Client: The site on this lyase family protein from Lentilactobacillus farraginis poses a chemical problem: it is a mostly helical surface where greasy side chains lie among charged ones, and a binder has to accommodate both.

The target sequence is: MSGEVLGSIFNQNGYSTARMRAVWSDENLLKTVCQVETAVAYAMSKNKKIPLSAYEEIKEKVVPENYDLTKLRLAAARSGHFLAGFVSYSQQLFDDGAGQYLHYGAASEDVEDTCYVLQLKQADKILMDYLVKFGSVLYDLADRYKKTISVAIAHRTYSSPSTLGFKLGIILNELTRCASYEILVSNGQVLTR

The starting design, a 63-residue minibinder, is: GPSKKQKEEKARLIELAELLEESIEMVEKLKKGDPDPERAIKAAGRLLDKVLEQFRPIIRIRS

Modelled complex:
């Protein structure tokens, strides 16, 4: 993890878009690809299309800590796209022949789309956290001044059909739907639910 | 590679996170500043309207 991310964890002031930018970082993409490719290997081993020992080595070795992002970016550039570079770079990690089974039976577009959906799920949870916080500070403000402001704001909390509560509720309902993704793996394809 | 729709969605999500954090900070300042109550509520309402407006494109992209 970069020192910028660590600094954001310890500095609550200016914690703004650092979390959202981190979702789309190369570091998080690497983490996400490792997770998806390991899930593919698990499914393929359960369907007896690859050895269980290949899955076990992939699970052990295909972890973010084993990759140098500078070298991985170079491998991706030489290969013409990221997943080809990722698979090529990963070959050096294996001792027991698991390398031939990495990405086995998977389409690059499916892996990429699944990574995007997983990152989007992370982004939606960050937005949900901020929306809840925003609603909380709006509620506190309305409660503080309830005796001196319009009836629609003063008599309604975020649990009622007030303008503030109603508008915020619309956003939260839409984000809740979007943040409910789950990884499903079937026959070498990675699916979301 | 990421589609044009995906690139646009990433950019909007970053901008919306910035808007939300800035809006939270502005509401906190309104609370600490002890401003005229009617003015404070109107300012908070405008912030909420900006947030709602920025969310509509994201919702449409995902529909």
């Amino acid at each position: 993890m970069s020192g910028e991310v660590l600094g954001s964890i310890f500095n609550q002031n200016g914690y703004s878009t650092a979390r959202m930018r981190a979702v789309w970082s190369d570091e998080n993409l690497l983490k996400t690809v490792c997770q998806v490719e390991t899930a593919v290997a698990y499914a393929m081993s359960k369907n007896k299309k690859i050895p269980l020992s290949a899955y076990e080595e992939i699970k052990e070795k295909v972890v973010p800590e084993n990759y140098d992002l500078t070298k991985l970016r170079l491998a991706a550039a030489r290969s013409g796209h990221f997943l080809a570079g990722f698979v090529s770079y990963s070959q050096q990690l294996f001792d027991d022949g698991a390398g031939q089974y990495l990405h086995y039976g998977a389409a690059s577009e499916d892996v990429e789309d699944t990574c995007y959906v997983l990152q989007l799920k992370q982004a939606d949870k960050i937005l949900m956290d901020y929306l809840v916080k925003f609603g909380s500070v709006l509620y506190d403000l309305a409660d503080r001044y309830k005796k001196t402001i319009s009836v629609a704001i003063a008599h309604r909390t975020y649990s009622s059909p007030s303008t503030l509560g109603f508008k915020l509720g619309i956003i939260l309902n839409e984000l809740t739907r979007c943040a409910s993704y789950e990884i499903l793996v079937s026959n070498g394809q990675v699916l979301t639910r | 590679g990421p589609s044009k729709k995906q690139k646009e969605e990433k950019a909007r999500l970053i901008e919306l996170a910035e808007l939300l954090e800035e809006s939270i900070e502005m509401v906190e300042k309104l609370k600490k500043g002890d401003p005229d109550p009617e003015r404070a509520i109107k300012a908070a309402g405008r912030l909420l309207d900006k947030v709602l407006e920025q969310f509509r494109p994201i919702i449409r992209i995902r529909s």

Consultant: The binder lays two helices across that surface. Everything I describe, both structures and changes in binding, is computed rather than measured. Each variant is built on the running best and compared with it.

Client: What is the expected binding outcome of changing methionine 26 to threonine?

Consultant: Probably improved binding. Neither side chain makes steady contact with the target from this spot in the first helix. Elsewhere, binder Gln6 gains a backbone hydrogen bond to target Tyr116 and binder Ala17 meets target Tyr130, while binder Glu21 loses its hydrogen bonding to target Ser16. These mixed changes don't clearly explain the gain. Thr26 is carried forward.

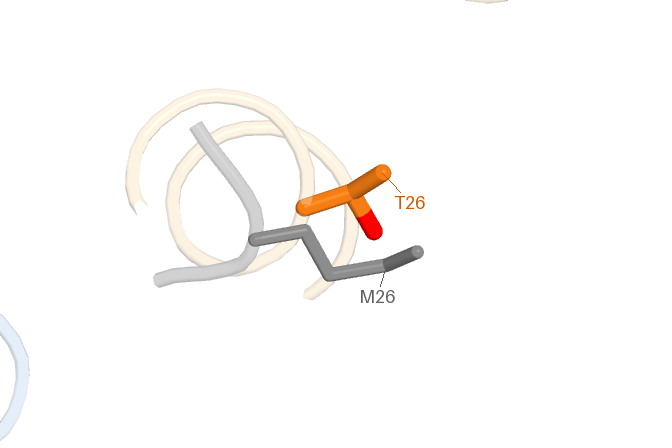
Methionine 26 to threonine, with the old side chain gray and the new one orange; target residues, blue in close-ups, are too distant to appear here. Dashes in these pictures mark polar contacts in a single prediction; some don't hold up in repeat predictions, and the text doesn't count them.

Client: Characterise the effect of aspartate 49 to glutamine.

Consultant: Neutral: predicted binding is unaltered. Asp49, in the binder's second helix, forms a salt bridge with target Lys167, whereas uncharged glutamine finds no lasting partner. The binder shifts, its Leu48 leaving that lysine and its Glu18 reaching target Thr17. The bridge appears dispensable in this setting, but Asp49 stays.

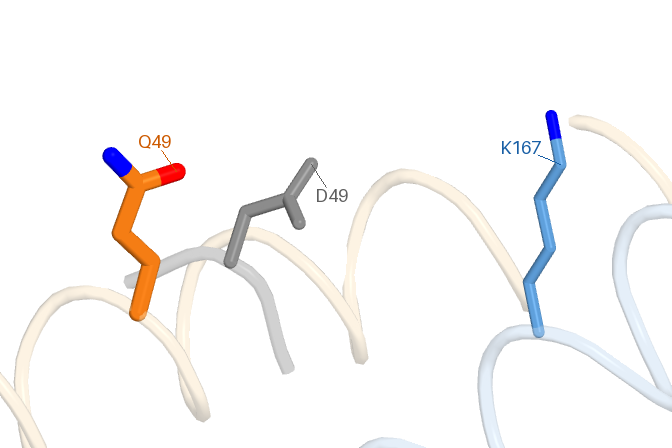
Aspartate 49 to glutamine, beside target Lys167.

Client: Before I put lysine 32 to glutamate on the order sheet, does it hurt binding?

Consultant: No, it's predicted to be essentially neutral. This first-helix position has no stable contact with either charge, which may be why the reversal is tolerated. The neighbouring binder Lys31 does lose its salt bridge to target Asp140, while binder Glu18 picks up target Thr17. The running best is unchanged.

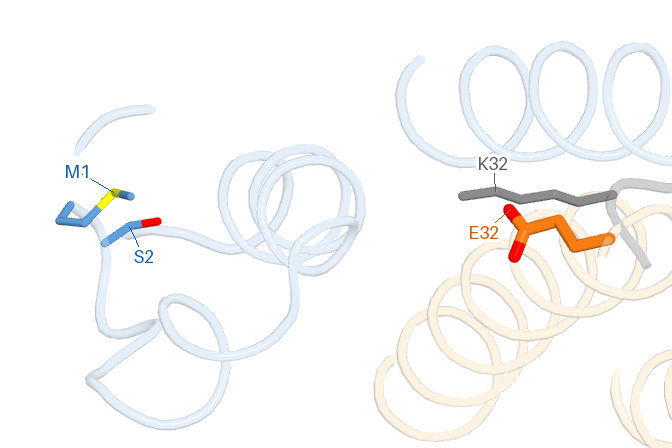
Lysine 32 to glutamate, with target Met1 and Ser2.

Client: What happens to binding if we go with glycine 45 to serine?

Consultant: Nothing really; the prediction is roughly unchanged. Gly45, in the second helix, only grazes target Leu164, while serine's hydroxyl allows a hydrogen bond to target Lys167. Binder Ile41 also gains contact with target Ser160 and Pro161, but binder Leu52 parts from target Lys167. The gains and the loss may offset each other, and Gly45 stays.

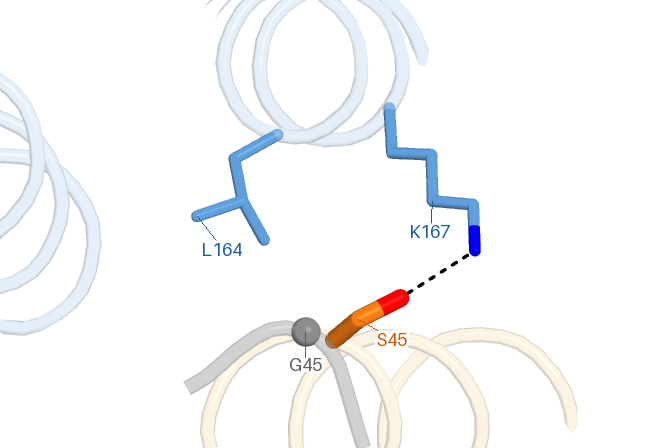
Glycine 45 to serine, near target Leu164 and Lys167.

Client: Is the variant with proline 2 to leucine and leucine 13 to valine an improvement or a regression over the running best?

Consultant: A predicted improvement. In the binder's opening loop, Pro2 has no steady partner, whereas leucine rests against target Tyr116. In the first helix, the smaller Val13 keeps leucine's contacts with target Met20 and Leu127, and binder Glu18 gains target Thr17. Covering the tyrosine ring with a greasy side chain plausibly helps, but neither replacement is tested alone. Both are carried forward.

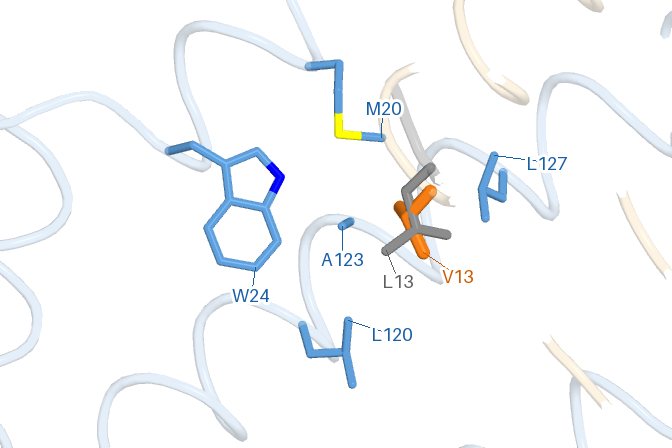
Leucine 13 to valine, among target Met20, Trp24, Leu120, Ala123 and Leu127.

Client: If we introduce glutamate 38 to arginine and aspartate 49 to glutamate, should we expect the binder to improve?

Consultant: No, expect no meaningful change. Both sit in the second helix. Glu38 only brushes target Ser159, and arginine holds on to nothing. Glu49 keeps the salt bridge to target Lys167 and lies against that lysine, where aspartate lies against target Tyr158. With that charge pair preserved, the interface seems little disturbed. Neither replacement is kept.

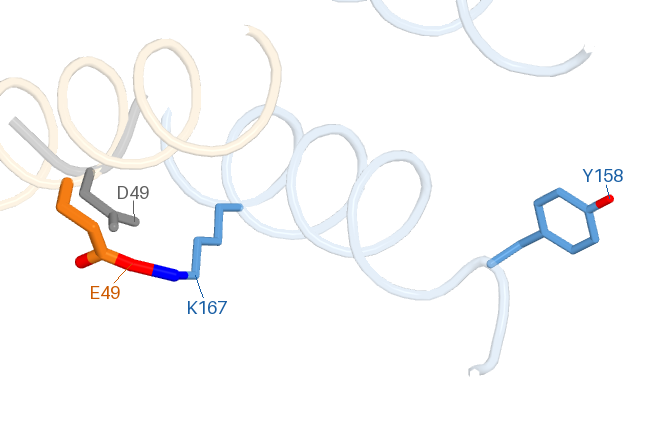
Aspartate 49 to glutamate, with target Tyr158 and Lys167.

Client: What is the expected outcome of aspartate 49 to serine?

Consultant: Probably diminished binding. Serine gives up both the bridge to target Lys167 and the contact with target Tyr158. The binder shifts: its Glu9, Leu48 and Leu52 lose packing against target Tyr116, Lys167 and Ile171 respectively, while its Phe55 and Ile59 reach target Glu182 and Tyr181. Since glutamine loses the bridge without penalty in an earlier design, this particular rearrangement may matter more than the missing charge. Asp49 stays.

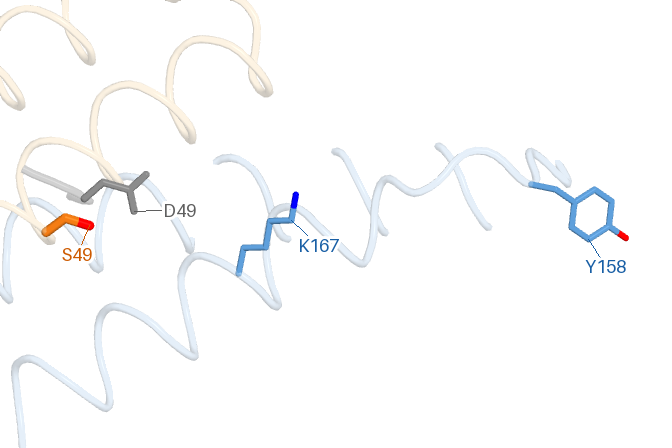
Aspartate 49 to serine, with target Tyr158 and Lys167.

Client: Characterise the effect of lysine 31 to histidine.

Consultant: Neutral: modelled binding is unaltered. Lys31, late in the first helix, lies against target Asp140 and Leu141 and forms a salt bridge with the aspartate. Histidine drops the bridge and touches target Asp140 and Arg144. The backbone hydrogen bond to that arginine survives, which may explain the tolerance. Lys31 remains.

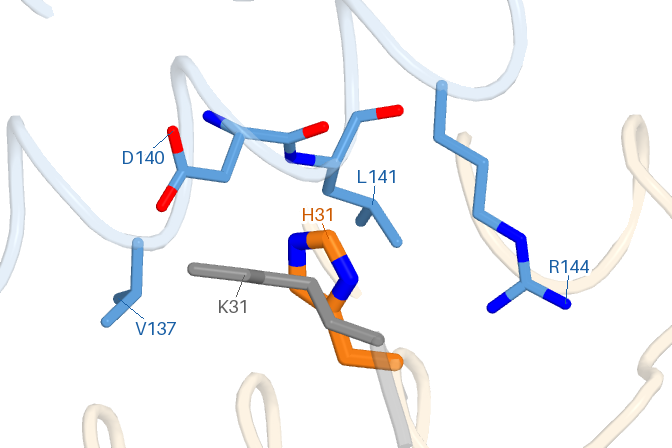
Lysine 31 to histidine, near target Val137, Asp140, Leu141 and Arg144.

Client: Before I order leucine 52 to glutamine, tell me: does it hurt binding?

Consultant: No, the prediction is essentially neutral. Both side chains reach from the second helix to target Ile171, so glutamine's methylene groups may stand in for leucine. Binder Glu18 and Leu48 lose touch with target Thr17 and Leu138 respectively, at no evident cost. Leu52 stays.

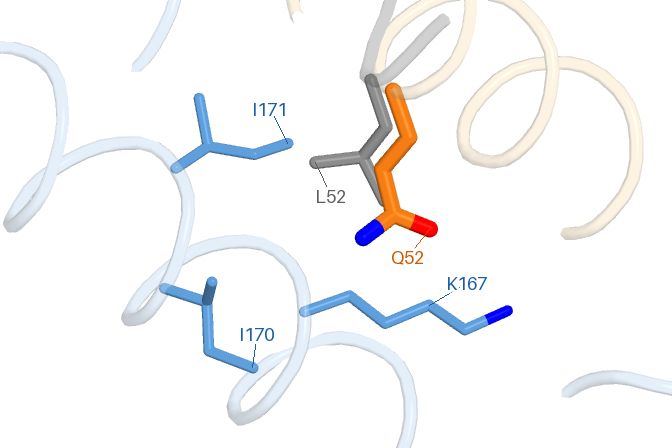
Leucine 52 to glutamine, beside target Lys167, Ile170 and Ile171.

Client: What happens if we go with lysine 42 to arginine and phenylalanine 55 to isoleucine?

Consultant: Very little; computed binding is roughly unchanged. In the second helix, Arg42 loses lysine's contact with target Ser159, and Ile55 meets target Ile171 where phenylalanine meets target Glu174. Pairing two isoleucines is chemically reasonable, but any separate effects can't be told apart here. Neither replacement is adopted.

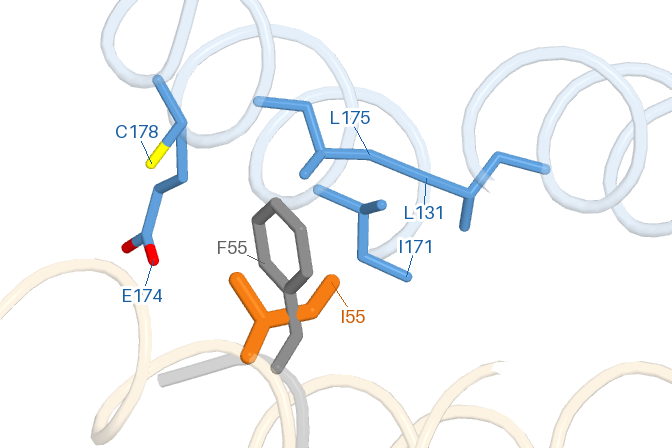
Phenylalanine 55 to isoleucine, among target Leu131, Ile171, Glu174, Leu175 and Cys178.

Client: Is the lysine 31 to valine variant an improvement or a regression?

Consultant: Neither; it is predicted to perform on par. Valine cannot form the salt bridge, yet it still touches target Asp140 and Leu141 and keeps the backbone hydrogen bond to target Arg144. Together with histidine, it suggests that this position needs no positive charge. The running best keeps Lys31.

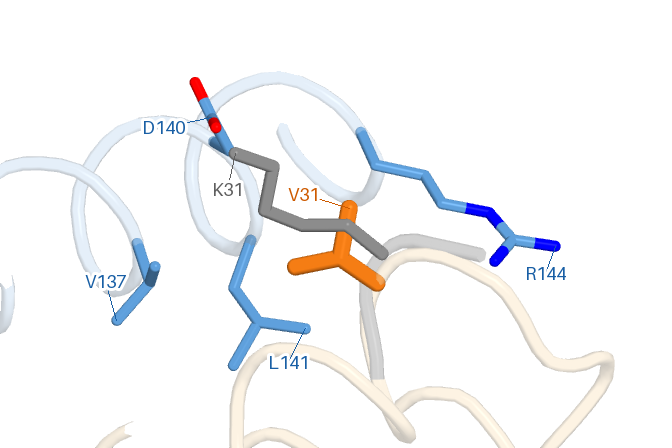
Lysine 31 to valine, near target Val137, Asp140, Leu141 and Arg144.

Client: If we introduce valine 51 to methionine, should we expect an improvement?

Consultant: No, expect a decline. Either residue contacts target Phe134 from the second helix. With methionine, though, binder Leu20 loses that ring and binder Val27 gains it. The longer side chain may disturb the way the two helices share the phenylalanine, despite being hydrophobic itself. Val51 stays.

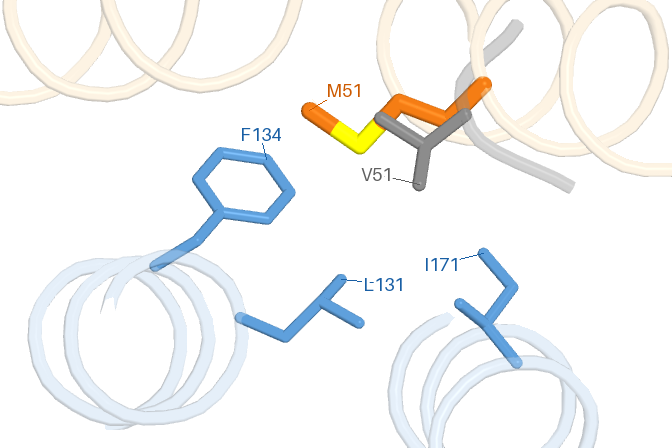
Valine 51 to methionine, with target Leu131, Phe134 and Ile171.

Client: What is the expected outcome of leucine 20 to tyrosine together with lysine 42 to phenylalanine?

Consultant: Probably greatly diminished binding. Leu20, in the first helix, nestles among target Tyr130, Leu131 and Phe134, and tyrosine adds target Leu127. Phe42 loses lysine's contact with target Ser159. Farther off, binder Glu9 and Lys31 come away from target Leu120 and Leu141, and binder Arg62 loses its salt bridge to target Asp124. A bulky ring with a polar tip may wedge this greasy patch apart, although the blame can't be assigned to one replacement. Both are dropped.

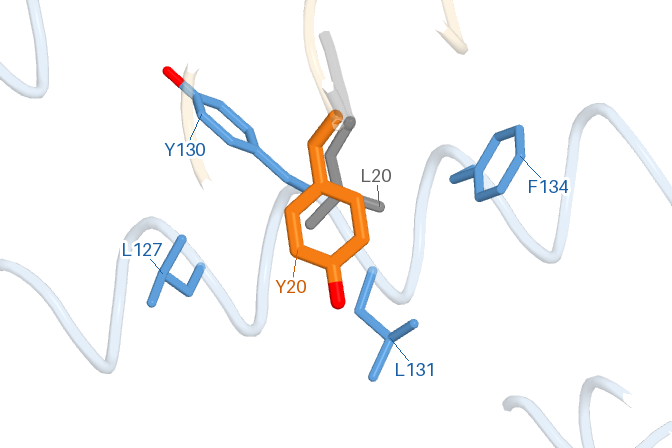
Leucine 20 to tyrosine, among target Leu127, Tyr130, Leu131 and Phe134.

Client: Characterise the effect of glutamate 18 to histidine with glutamate 38 to tyrosine.

Consultant: Neutral: binding is expected to be unaltered. In the first helix, His18 trades contact with target Thr17 for target Tyr15, also hydrogen bonding to that tyrosine's backbone. Tyr38 settles against target Thr148, where glutamate merely skims target Ser159. Binder Ala17 and Glu21 lose packing against target Tyr130 and Ser16 respectively, perhaps cancelling the gains. Neither replacement is kept.

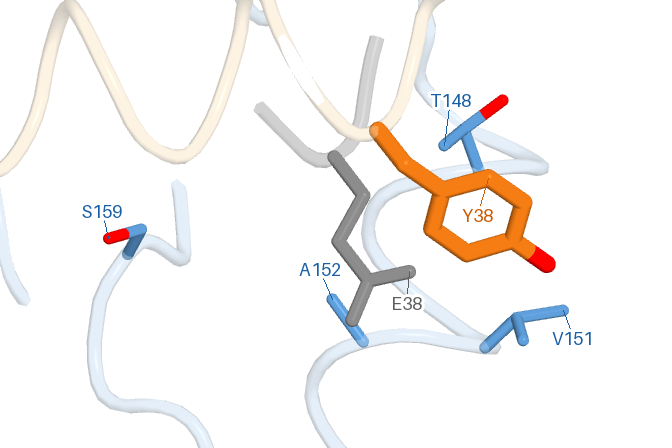
Glutamate 38 to tyrosine, near target Thr148, Val151, Ala152 and Ser159.

Client: Before proline 35 to tryptophan goes on the order sheet, does it hurt binding?

Consultant: No, it's modelled as essentially neutral. Pro35, in the loop between the binder's helices, rests on target Tyr145, while tryptophan hardly reaches it despite its size. That contact seems to contribute little. Pro35 stays.

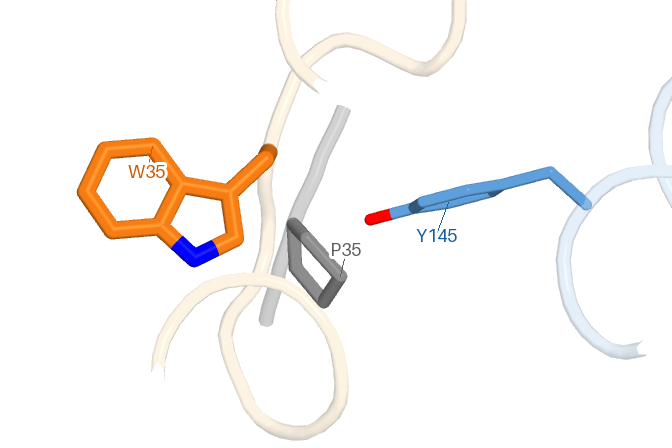
Proline 35 to tryptophan, beside target Tyr145.

Client: What happens to binding with arginine 62 to tyrosine?

Consultant: It is predicted to get weaker. Arg62, at the end of the second helix, lies along target Leu120 and forms a salt bridge with target Asp124. Tyrosine does neither and meets target Leu184 instead. The binder repositions, its Glu9 leaving target Leu120 and its Phe55 moving from target Glu174 to Leu131. Arginine's long stem and positive tip likely suit a leucine beside an aspartate, and it is retained.

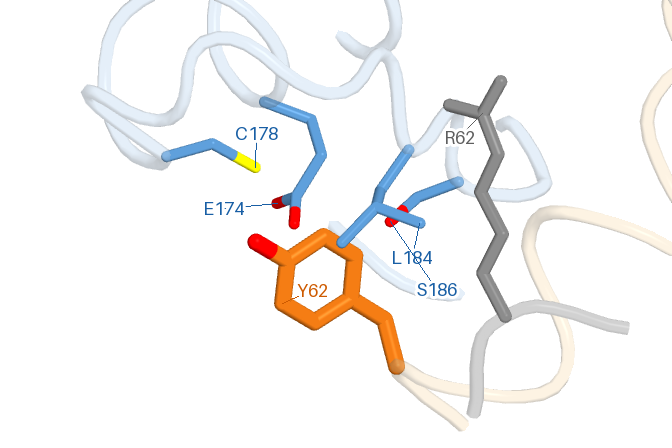
Arginine 62 to tyrosine, with the old binder overlaid on the new pose, near target Glu174, Cys178, Leu184 and Ser186.

Client: Is valine 27 to isoleucine with isoleucine 41 to methionine an improvement or a regression?

Consultant: Neither; predicted binding is on par. Ile27, in the first helix, keeps valine's contacts with target Val137, Leu138 and Leu141. Met41, in the second, keeps target Leu141 and Ile149 and exchanges target Ser159 for Ala142 and Tyr145. This hydrophobic stretch appears to accept modest changes of shape without rewarding them. The running best stands.

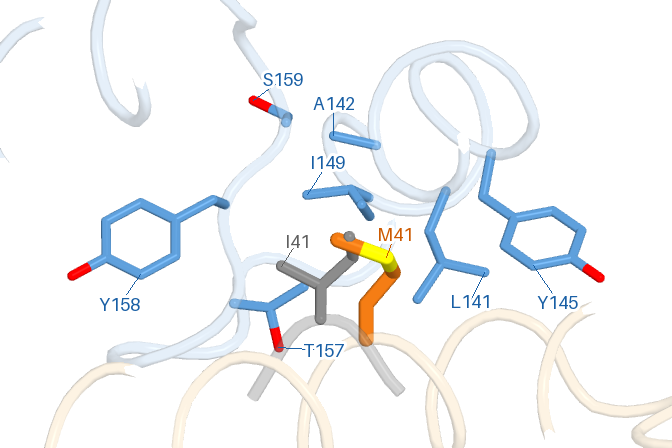
Isoleucine 41 to methionine, with target residues including Leu141, Ala142, Tyr145, Ile149 and Ser159.

Client: If we introduce glutamate 21 to glutamine and valine 27 to tyrosine, should we expect the binder to improve?

Consultant: No, expect a large decline. Gln21, in the first helix, keeps the hydrogen bond to target Tyr130 and bonds to the backbone of target Ser16 instead of Thr17. Tyr27 gains a hydrogen bond to target Asp140 but loses target Leu138, and binder Lys31 loses target Leu141. A poor fit of tyrosine in an aliphatic patch is a plausible cause, though the lost charge at binder position 21 could also matter. Neither replacement is kept.

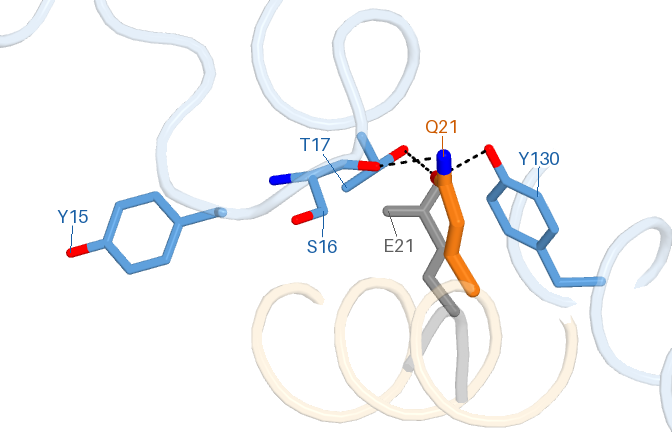
Glutamate 21 to glutamine, with target Tyr15, Ser16, Thr17 and Tyr130.

Client: Which design comes out best overall?

Consultant: The one combining methionine 26 to threonine, proline 2 to leucine and leucine 13 to valine. It is predicted to bind far better than the start, and its interface is modelled with confidence.

Its sequence is: GLSKKQKEEKARVIELAELLEESIETVEKLKKGDPDPERAIKAAGRLLDKVLEQFRPIIRIRS

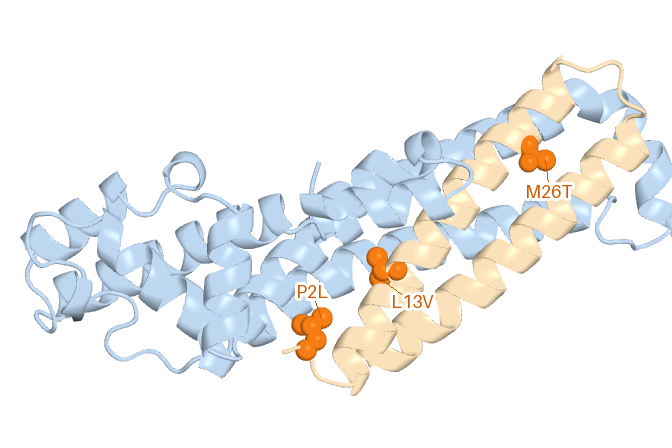
The whole final complex, with the target pale blue, the binder pale orange and the side chains that differ from the start as orange spheres.

Client: So what does this target want from a binder?

Consultant: The predictions favour a core of aliphatic side chains: binder Leu20, Ile24, Leu48 and Val51 around target Phe134, with binder Val27 and Ile41 against target Leu141. Towards one end they favour binder Leu2 on target Tyr116 together with binder Val13 by target Met20 and Leu127, and a long, positive side chain at binder position 62 facing target Asp124. They also prefer threonine to methionine at binder position 26, for no clear reason in the contacts.

Binder position 49 accepts either acid beside target Lys167, or glutamine, but fares worse with serine. Binder positions 31, 32, 35, 38, 45 and 52 tolerate the replacements tried, and an added hydrogen bond is no guarantee of a predicted gain. The predictions argue against methionine at binder position 51 and tyrosine at 62, and most strongly against the variants with tyrosine at 20 or 27, although each of those carries a second replacement.